A binder for this four helix bundle protein from Bacteroidota faces a mixed chemical problem. Aromatic and aliphatic side chains lie between lysines on one helix and glutamates on and beside another, so the binder must cover nonpolar surface while leaving the charges paired or solvated. All structures and changes in binding reported here are predicted, not measured.

Target sequence: MKNQIINRTKVFALNCWKFCFKIPKSREYNAYVNQLIRSSSSVGANYRASQRAKSTADFINILKIVEEEIDESIYWLEIFEEILPEYKEEVEILKKEASELLAIMVSSINTTKRNQLKQKVK

Starting nanobody sequence: EVQLVESGGGLVQPGGSLRLSCAASGFPLVFDNMHWVRQAPGKGLEWIGRIFFVFDIKYAPSLKSLVTISRDNSKNTLYLQMNSLRAEDTATYYCVREESFPSGSTEIHWGQGTTVTVSS

Modelled complex:
């Protein structure tokens, strides 16, 4: 599961890059392209960092950063859907994967919190 | 794992039509250059066409009126519709993925191929 998610987050960033490669060059579009590339790349980078967390609290905090970067990536994708509606289908494919990755982060945080609580009760 | 599996080949009469499918798994095919290529027995490879993103479809000029490339993203499947088939269309047909990377490198992945025989 963990190695699978490391790869999925990397592939997500590459697919966002492939999408951005197709966007017509313009001053207006380039600003949004740069934001999406940064945020989508940060998803995988921070997820990898979480695997080296020094504490349970550190792990949860890093995964919350991953959540924020995923949500930001979805936001830029929604912007592209509005300004470049001809790419709606491609945007939806990326948003679907982003939403699945987000659900995994939420689930991982919740599981970690439950396990932490069990340790305190024991 | 990345897989490209062609299907829909078989025996067809001259003048007939046939639709080939290429089911892709392990990657969304919409973000890569996807090609159809064929090889007639004892001949070299012949490029048929490619689809790149939603808007960029190109065909070999000699085949442009006879073939249509399409894609169903919900099934992650590439299609080749062929019409007015002739004996010279007898070949093994391959689905080919061309993946580009930020480094500038390119990777090519071939399907297994599906055989079309046009004969009476």
């Amino acid at each position: 599961m963990k190695n699978q998610i490391i790869n999925r987050t990397k592939v997500f960033a590459l697919n966002c890059w492939k999408f951005c490669f197709k966007i017509p060059k313009s001053r207006e579009y380039n600003a949004y392209v740069n934001q999406l590339i940064r945020s989508s790349s940060s998803v995988g980078a921070n997820y990898r960092a979480s695997q080296r967390a020094k504490s349970t609290a550190d792990f949860i905090n890093i995964l919350k950063i991953v959540e924020e970067e995923i949500d930001e990536s979805i936001y830029w994708l929604e912007i592209f859907e509005e300004i470049l509606p001809e790419y709606k289908e491609e945007v939806e494919i990326l948003k679907k994967e982003a939403s699945e990755l987000l659900a995994i982060m939420v689930s991982s945080i919740n599981t970690t919190k439950r396990n932490q609580l069990k340790q305190k009760v024991k | 794992e990345v897989q490209l599996v062609e299907s829909g080949g078989g025996l067809v009469q001259p003048g007939g039509s046939l639709r080939l499918s290429c089911a892709a798994s392990g990657f969304p095919l919409v973000f890569d250059n996807m090609h159809w290529v064929r090889q007639a027995p004892g001949k070299g490879l012949e490029w048929i066409g490619r689809i790149f993103f939603v808007f960029d479809i190109k065909y070999a000029p000699s085949l442009k009126s006879l073939v249509t490339i399409s894609r169903d993203n919900s099934k992650n499947t590439l299609y080749l519709q062929m019409n007015s088939l002739r004996a010279e269309d007898t070949a093994t047909y391959y689905c080919v993925r061309e993946e580009s990377f930020p480094s500038g490198s390119t990777e090519i992945h071939w399907g297994q191929g599906t055989t079309v025989t046009v004969s009476s």

Residues are numbered sequentially along each chain, not by an antibody scheme, and every swap is in the binder. At the start, Phe31 of CDR1 lies among target Asn15, Lys18, Phe19, Glu90, Ile93 and Leu94, while binder Asp32 and Glu99 form salt bridges with target Lys18. CDR2 covers the area around target Lys22 and Tyr87, and CDR3 reaches target Leu14 and Trp17. Each candidate is built from, and compared with, the best design so far.

Should Phe31Tyr and Phe53Leu be adopted, the target is predicted to be held more weakly. The first swap adds a hydroxyl to a closely surrounded ring. The second removes a CDR2 ring that rests against target Phe19, Lys22, Tyr87 and Glu90. Either burying a polar group or losing aromatic surface could be costly, but the candidate has no reliable modelled placement to distinguish them. The starting design stays.

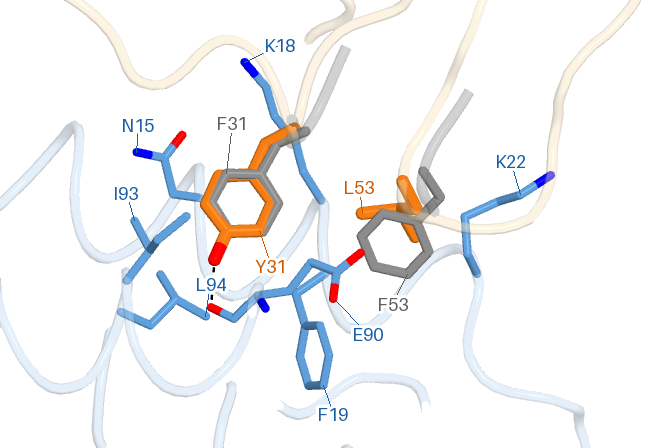
Phe31Tyr and Phe53Leu near target Lys18, Phe19, Lys22, Glu90 and Ile93, with old side chains gray, new ones orange and target residues blue. Only one of the repeated predictions is pictured each time, with dashes for its possible hydrogen bonds; the description keeps to bonds found in a majority of the models.

When Val30Asn and Pro102Met are introduced, predicted binding is weakened. Val30 in CDR1 lies against target Glu90, and Pro102 in CDR3 against target Leu14 and Trp17. Two compact nonpolar residues give way to a polar amide and a flexible chain, which may fit less snugly, though the new contacts are uncertain. Neither swap is kept.

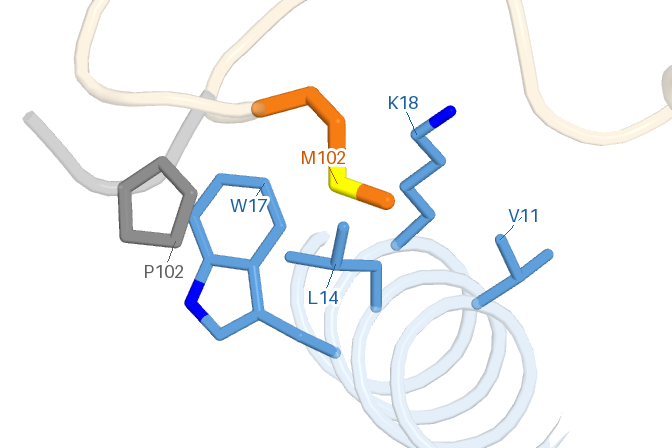
Pro102Met, overlaid on the earlier design's pose, beside target Val11, Leu14, Trp17 and Lys18.

For Val54Pro with Ser100Pro, the computed verdict is a large gain. In CDR2, Val54 contacts target Glu90, whereas its replacement lies against target Tyr87. In CDR3, Ser100 only grazes target Trp17 and Lys18, and proline settles against both. Proline rings pack well on aromatic faces and restrict backbone motion, so better packing and stiffer loops are plausible causes, although the share of each swap is unknown. Both are carried forward.

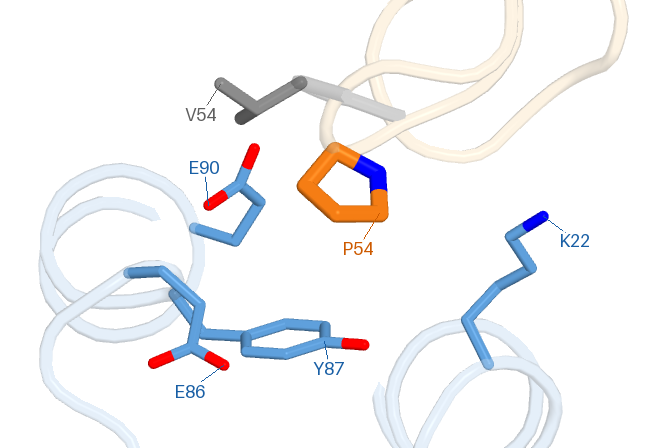
Val54Pro among target Lys22, Glu86, Tyr87 and Glu90.

Introducing Phe55Thr is expected to leave binding about the same. This CDR2 phenylalanine now only brushes Glu86 in a target loop, and threonine makes no lasting contact. The ring therefore seems to contribute little at the edge of the interface. The best design so far retains Phe55.

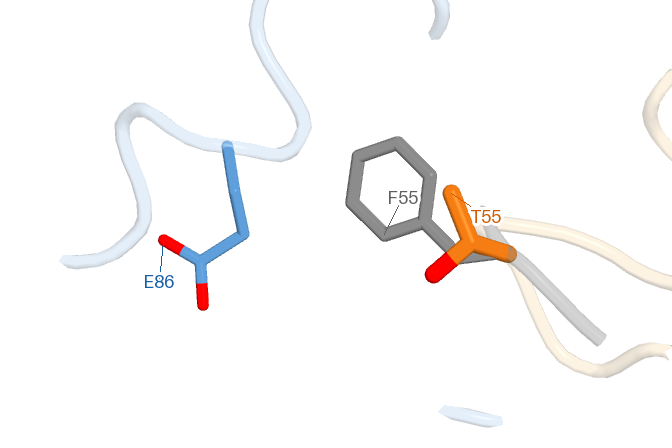
Phe55Thr beside target Glu86.

In predicted binding, the candidate with Pro28Tyr, Val30Arg and Phe53Lys is improved. Tyr28 in CDR1 rests on target Ile93, which the proline hardly reaches. Arg30 keeps valine's contact with target Glu90, extends to Glu89 and Ile93, and forms salt bridges with both glutamates. It also makes a backbone hydrogen bond to target Lys22, though their positive charges lie close. Lys53 touches only target Lys22, giving up the phenylalanine's contacts with Lys18, Phe19, Tyr87 and Glu90.

Elsewhere, binder Pro54 gains target Glu86 and binder Pro100 gains target Phe21, while framework Arg71 loses a salt bridge to target Glu90 and sits near the like charge of Lys22. With so much rearranged, no single swap can be credited. All three are carried forward.

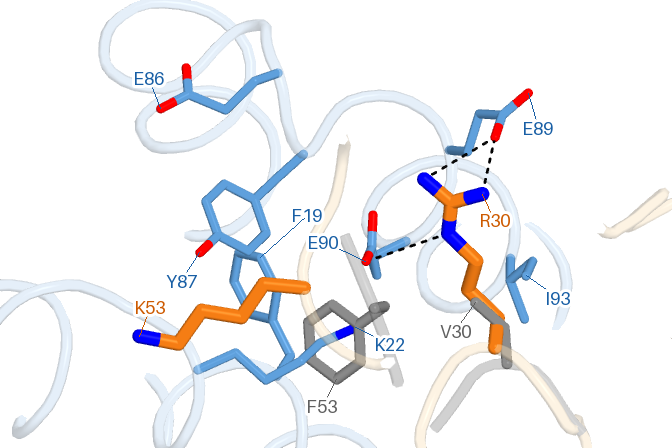
Val30Arg and Phe53Lys near target Phe19, Lys22, Tyr87, Glu89, Glu90 and Ile93.

Should Arg30Lys be adopted, the target is expected to be held far more weakly. Lysine preserves the charge that pairs with target Glu89 and Glu90, yet the candidate cannot be placed with confidence. Positive charge alone thus appears insufficient here. Lysine lacks arginine's flat, multiply hydrogen-bonding head, but the contacts do not explain so large a loss. The swap is set aside.

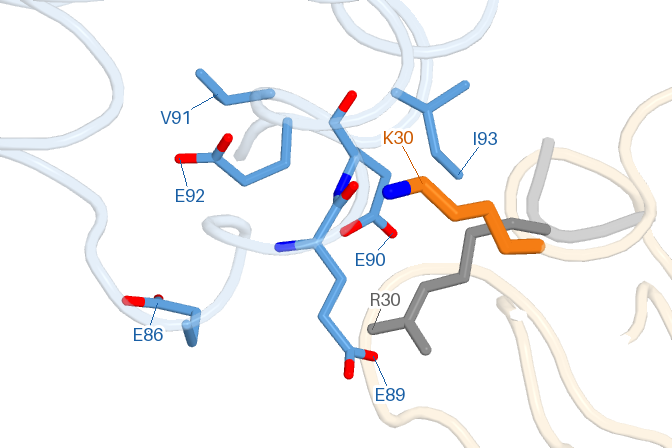
Arg30Lys, overlaid on the earlier design's pose, near target Glu86, Glu89, Glu90 and Ile93.

When Lys53Leu, Glu99Asp and Pro102Ile enter the best design so far, modelled binding is greatly weakened. The original residues meet target Lys22, Lys18 and the Leu14 and Trp17 patch, respectively, and the new arrangement is unresolved. Aspartate keeps the negative charge but is one methylene shorter, which may strain the salt bridge to target Lys18. The other swaps could matter as much, and none is kept.

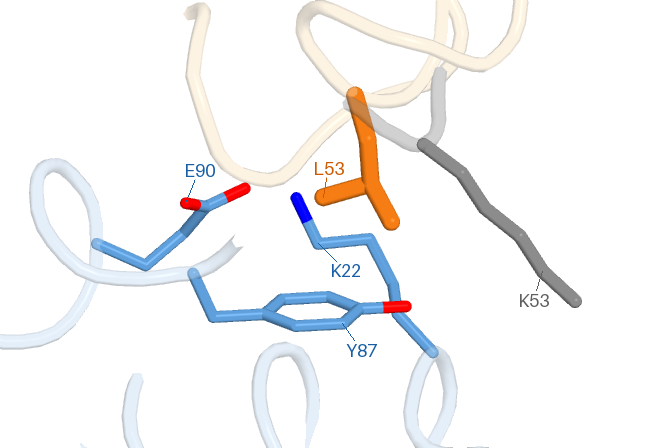
Lys53Leu, overlaid on the earlier design's pose, beside target Lys22, Tyr87 and Glu90.

For Phe52Ile, Pro54Leu and Pro100Ala together, the predicted verdict is a large loss. Phe52 of CDR2 lies against target Phe21 and Lys22, with a backbone hydrogen bond to the latter. Binder Pro54 covers target Glu86 and Tyr87, and binder Pro100 covers target Trp17, Lys18 and Phe21. No dependable complex emerges, although all the replacements are nonpolar, which suggests that shape and rigidity matter beyond hydrophobicity. The three rings stay.

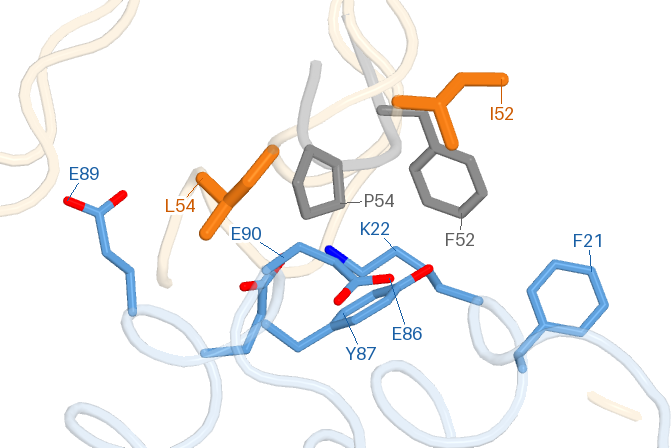
Pro54Leu and Phe52Ile, overlaid on the earlier design's pose, near target Phe21, Lys22, Glu86 and Tyr87.

Introducing Glu99Asp, Phe101Leu and Pro102Ile is predicted to lower binding sharply. This stretch of CDR3 pairs with target Lys18 and covers target Leu14 and Trp17, with binder Phe101 resting on Leu14. Shortening the acid and removing two rings may spoil the loop's fit along the helix, but the new contacts cannot be assigned. The candidate is dropped.

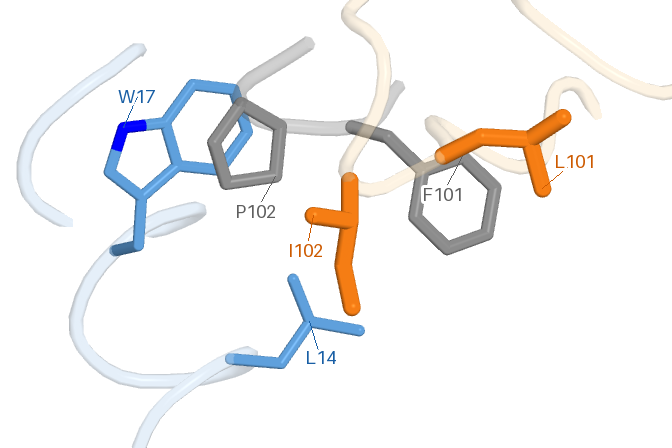
Pro102Ile and Phe101Leu, overlaid on the earlier design's pose, beside target Leu14 and Trp17.

In computed binding, the Lys53Gly candidate is impaired. The binder's lysine lies against target Lys22, whereas glycine only skims that residue and Glu90. Binder Pro54 also loses target Glu86, and although framework Arg71 no longer sits near the charge of target Lys22, this does not compensate. Lost side-chain packing or a looser CDR2 backbone could be responsible. Lys53 is retained.

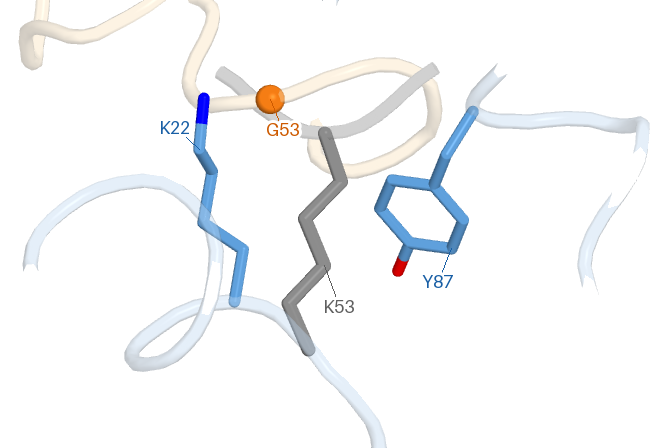
Lys53Gly beside target Lys22 and Tyr87.

Should Pro100Thr and Pro102Ile be adopted, the modelled hold on the target is far weaker. Between them, these prolines cover target Leu14, Trp17, Lys18 and Phe21. Their branched replacements offer bulk without a ring closed onto the backbone, so CDR3 may lose the shape that matches this patch. The candidate's position on the target is uncertain, and both prolines stay.

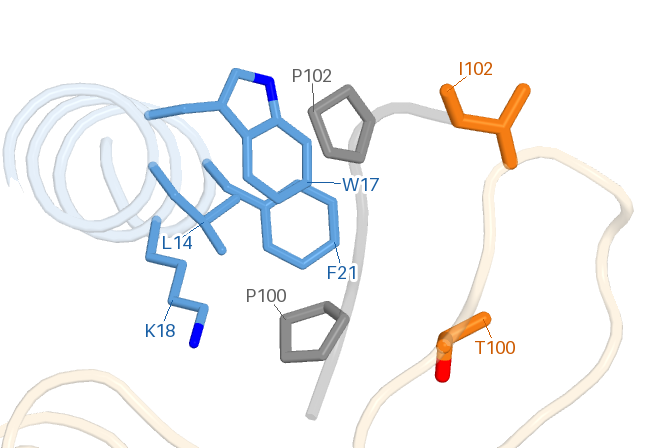
Pro100Thr and Pro102Ile, overlaid on the earlier design's pose, against target Leu14, Trp17, Lys18 and Phe21.

When Phe52Ile, Lys53Pro and Pro54Gly are introduced, predicted binding is much weakened. These consecutive CDR2 residues span target Phe21, Lys22, Glu86 and Tyr87. The swaps remove an aromatic ring, move the proline one place earlier and leave a flexible glycine behind. That may reshape the loop, though there is no trustworthy structure to confirm it. None is carried forward.

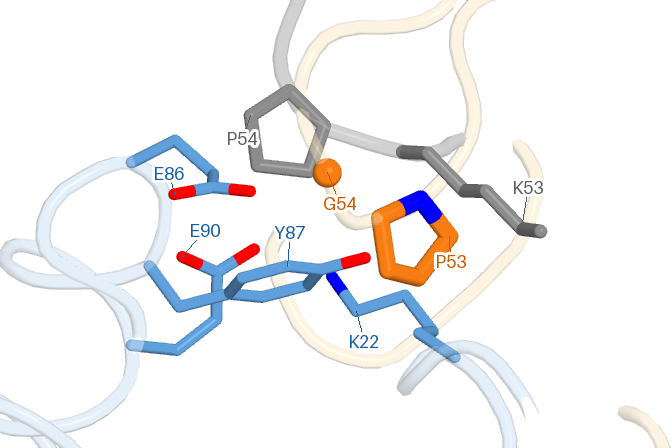
Pro54Gly and Lys53Pro, overlaid on the earlier design's pose, near target Lys22, Glu86, Tyr87 and Glu90.

For Phe31Leu, Asp32Gln and Pro54His, the computed verdict is a heavy loss. Leucine may underfill the space that Phe31 occupies between the two target helices, and neutral glutamine cannot reproduce the salt bridge from Asp32 to target Lys18. Histidine replaces the proline beside target Glu86 and Tyr87 with a larger, polar ring. Without a well-defined complex these explanations remain tentative, and the best design so far stands.

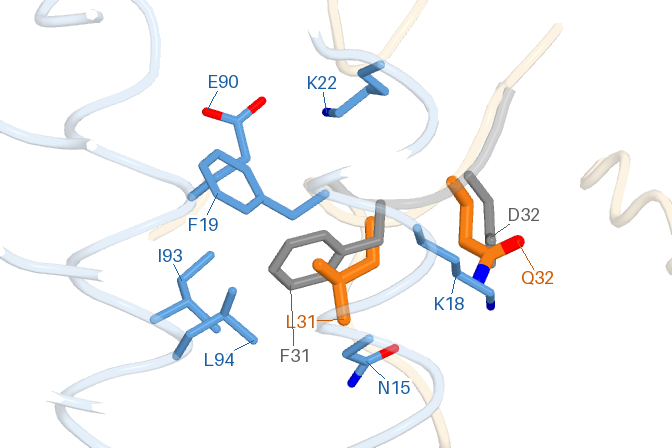
Phe31Leu and Asp32Gln, overlaid on the earlier design's pose, among target Asn15, Lys18, Phe19, Glu90, Ile93 and Leu94.

Introducing Arg30Val is expected to raise binding. Valine, the starting residue, keeps the backbone hydrogen bond to target Lys22 and the packing against Glu90, while giving up both salt bridges and the packing against target Glu89 and Ile93. The contacts alone do not explain the gain. One inference is that a compact side chain costs less to immobilize and desolvate than arginine or lysine. The result also implies that the earlier improvement does not need Val30Arg, and that Pro28Tyr and Phe53Lys are beneficial as a pair. Val30 is carried forward.

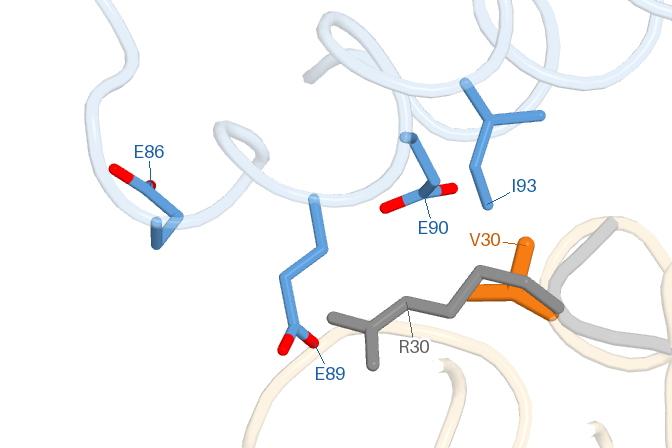
Arg30Val near target Glu86, Glu89, Glu90 and Ile93.

In predicted binding, the candidate with Val30Asp and Glu99Tyr is severely impaired. Aspartate would put a negative charge where valine meets target Glu90, and tyrosine removes one of the two acids paired with target Lys18. Repulsion and a lost salt bridge are both plausible, but the geometry is too uncertain to check. Neither swap is kept.

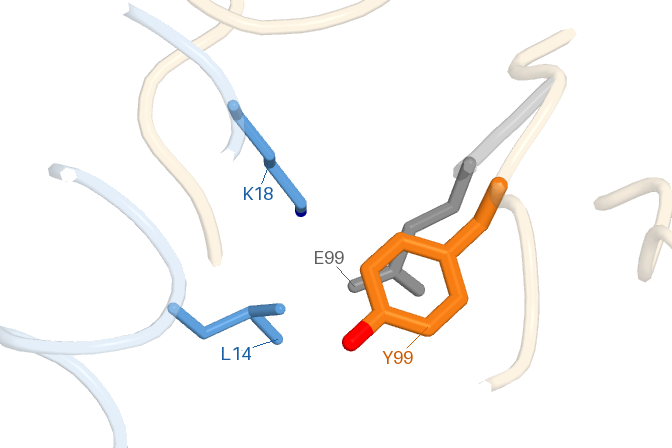
Glu99Tyr, overlaid on the earlier design's pose, beside target Leu14 and Lys18.

Should Asp32Thr, Pro54Ala and Phe101Glu be adopted, the target is predicted to be held much more weakly. Threonine removes a charged partner of target Lys18, alanine offers less surface to target Glu86 and Tyr87, and glutamate brings a charge to where a ring meets nonpolar target Leu14. Any of these could contribute, and no convincing binding mode is found. The candidate is set aside.

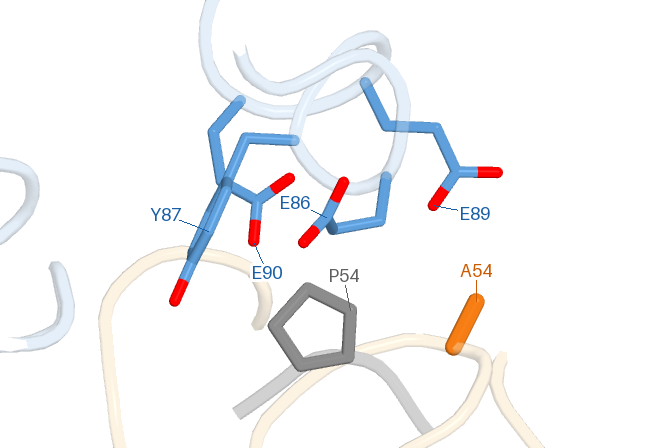
Pro54Ala near target Glu86, Tyr87, Glu89 and Glu90.

The best design overall differs from the start by Pro28Tyr, Phe53Lys, Val54Pro and Ser100Pro. It is predicted to bind far better than the start, and its interface is modelled with confidence.

Final sequence: EVQLVESGGGLVQPGGSLRLSCAASGFYLVFDNMHWVRQAPGKGLEWIGRIFKPFDIKYAPSLKSLVTISRDNSKNTLYLQMNSLRAEDTATYYCVREEPFPSGSTEIHWGQGTTVTVSS

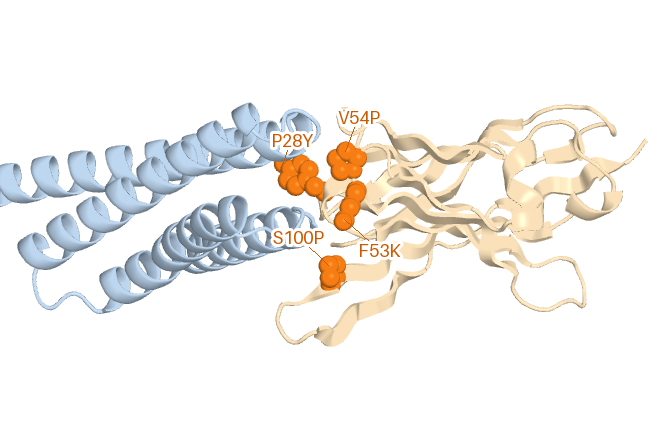
The final complex, with the target pale blue, the binder pale orange and the side chains that differ from the start as orange spheres.

The predictions favor a binder with Phe31 seated between the two target helices and two acids, Asp32 and Glu99, paired with target Lys18. Around this center they favor rings: binder Tyr28 on target Ile93, Phe52 on target Phe21 and Lys22, Pro54 on target Glu86 and Tyr87, and Pro100, Phe101 and Pro102 over the target patch of Leu14, Trp17 and Phe21. Most of these preferences rest on grouped swaps, so their individual weights are uncertain.

Single swaps favor compact valine over arginine, and arginine over lysine, at binder position 30. They favor lysine over glycine at position 53, while position 55 accepts either phenylalanine or threonine. The predictions argue against replacing the interface prolines, shortening or neutralizing the acids around target Lys18, placing an acid against target Glu90 or Leu14, and assuming that extra salt bridges will improve a design.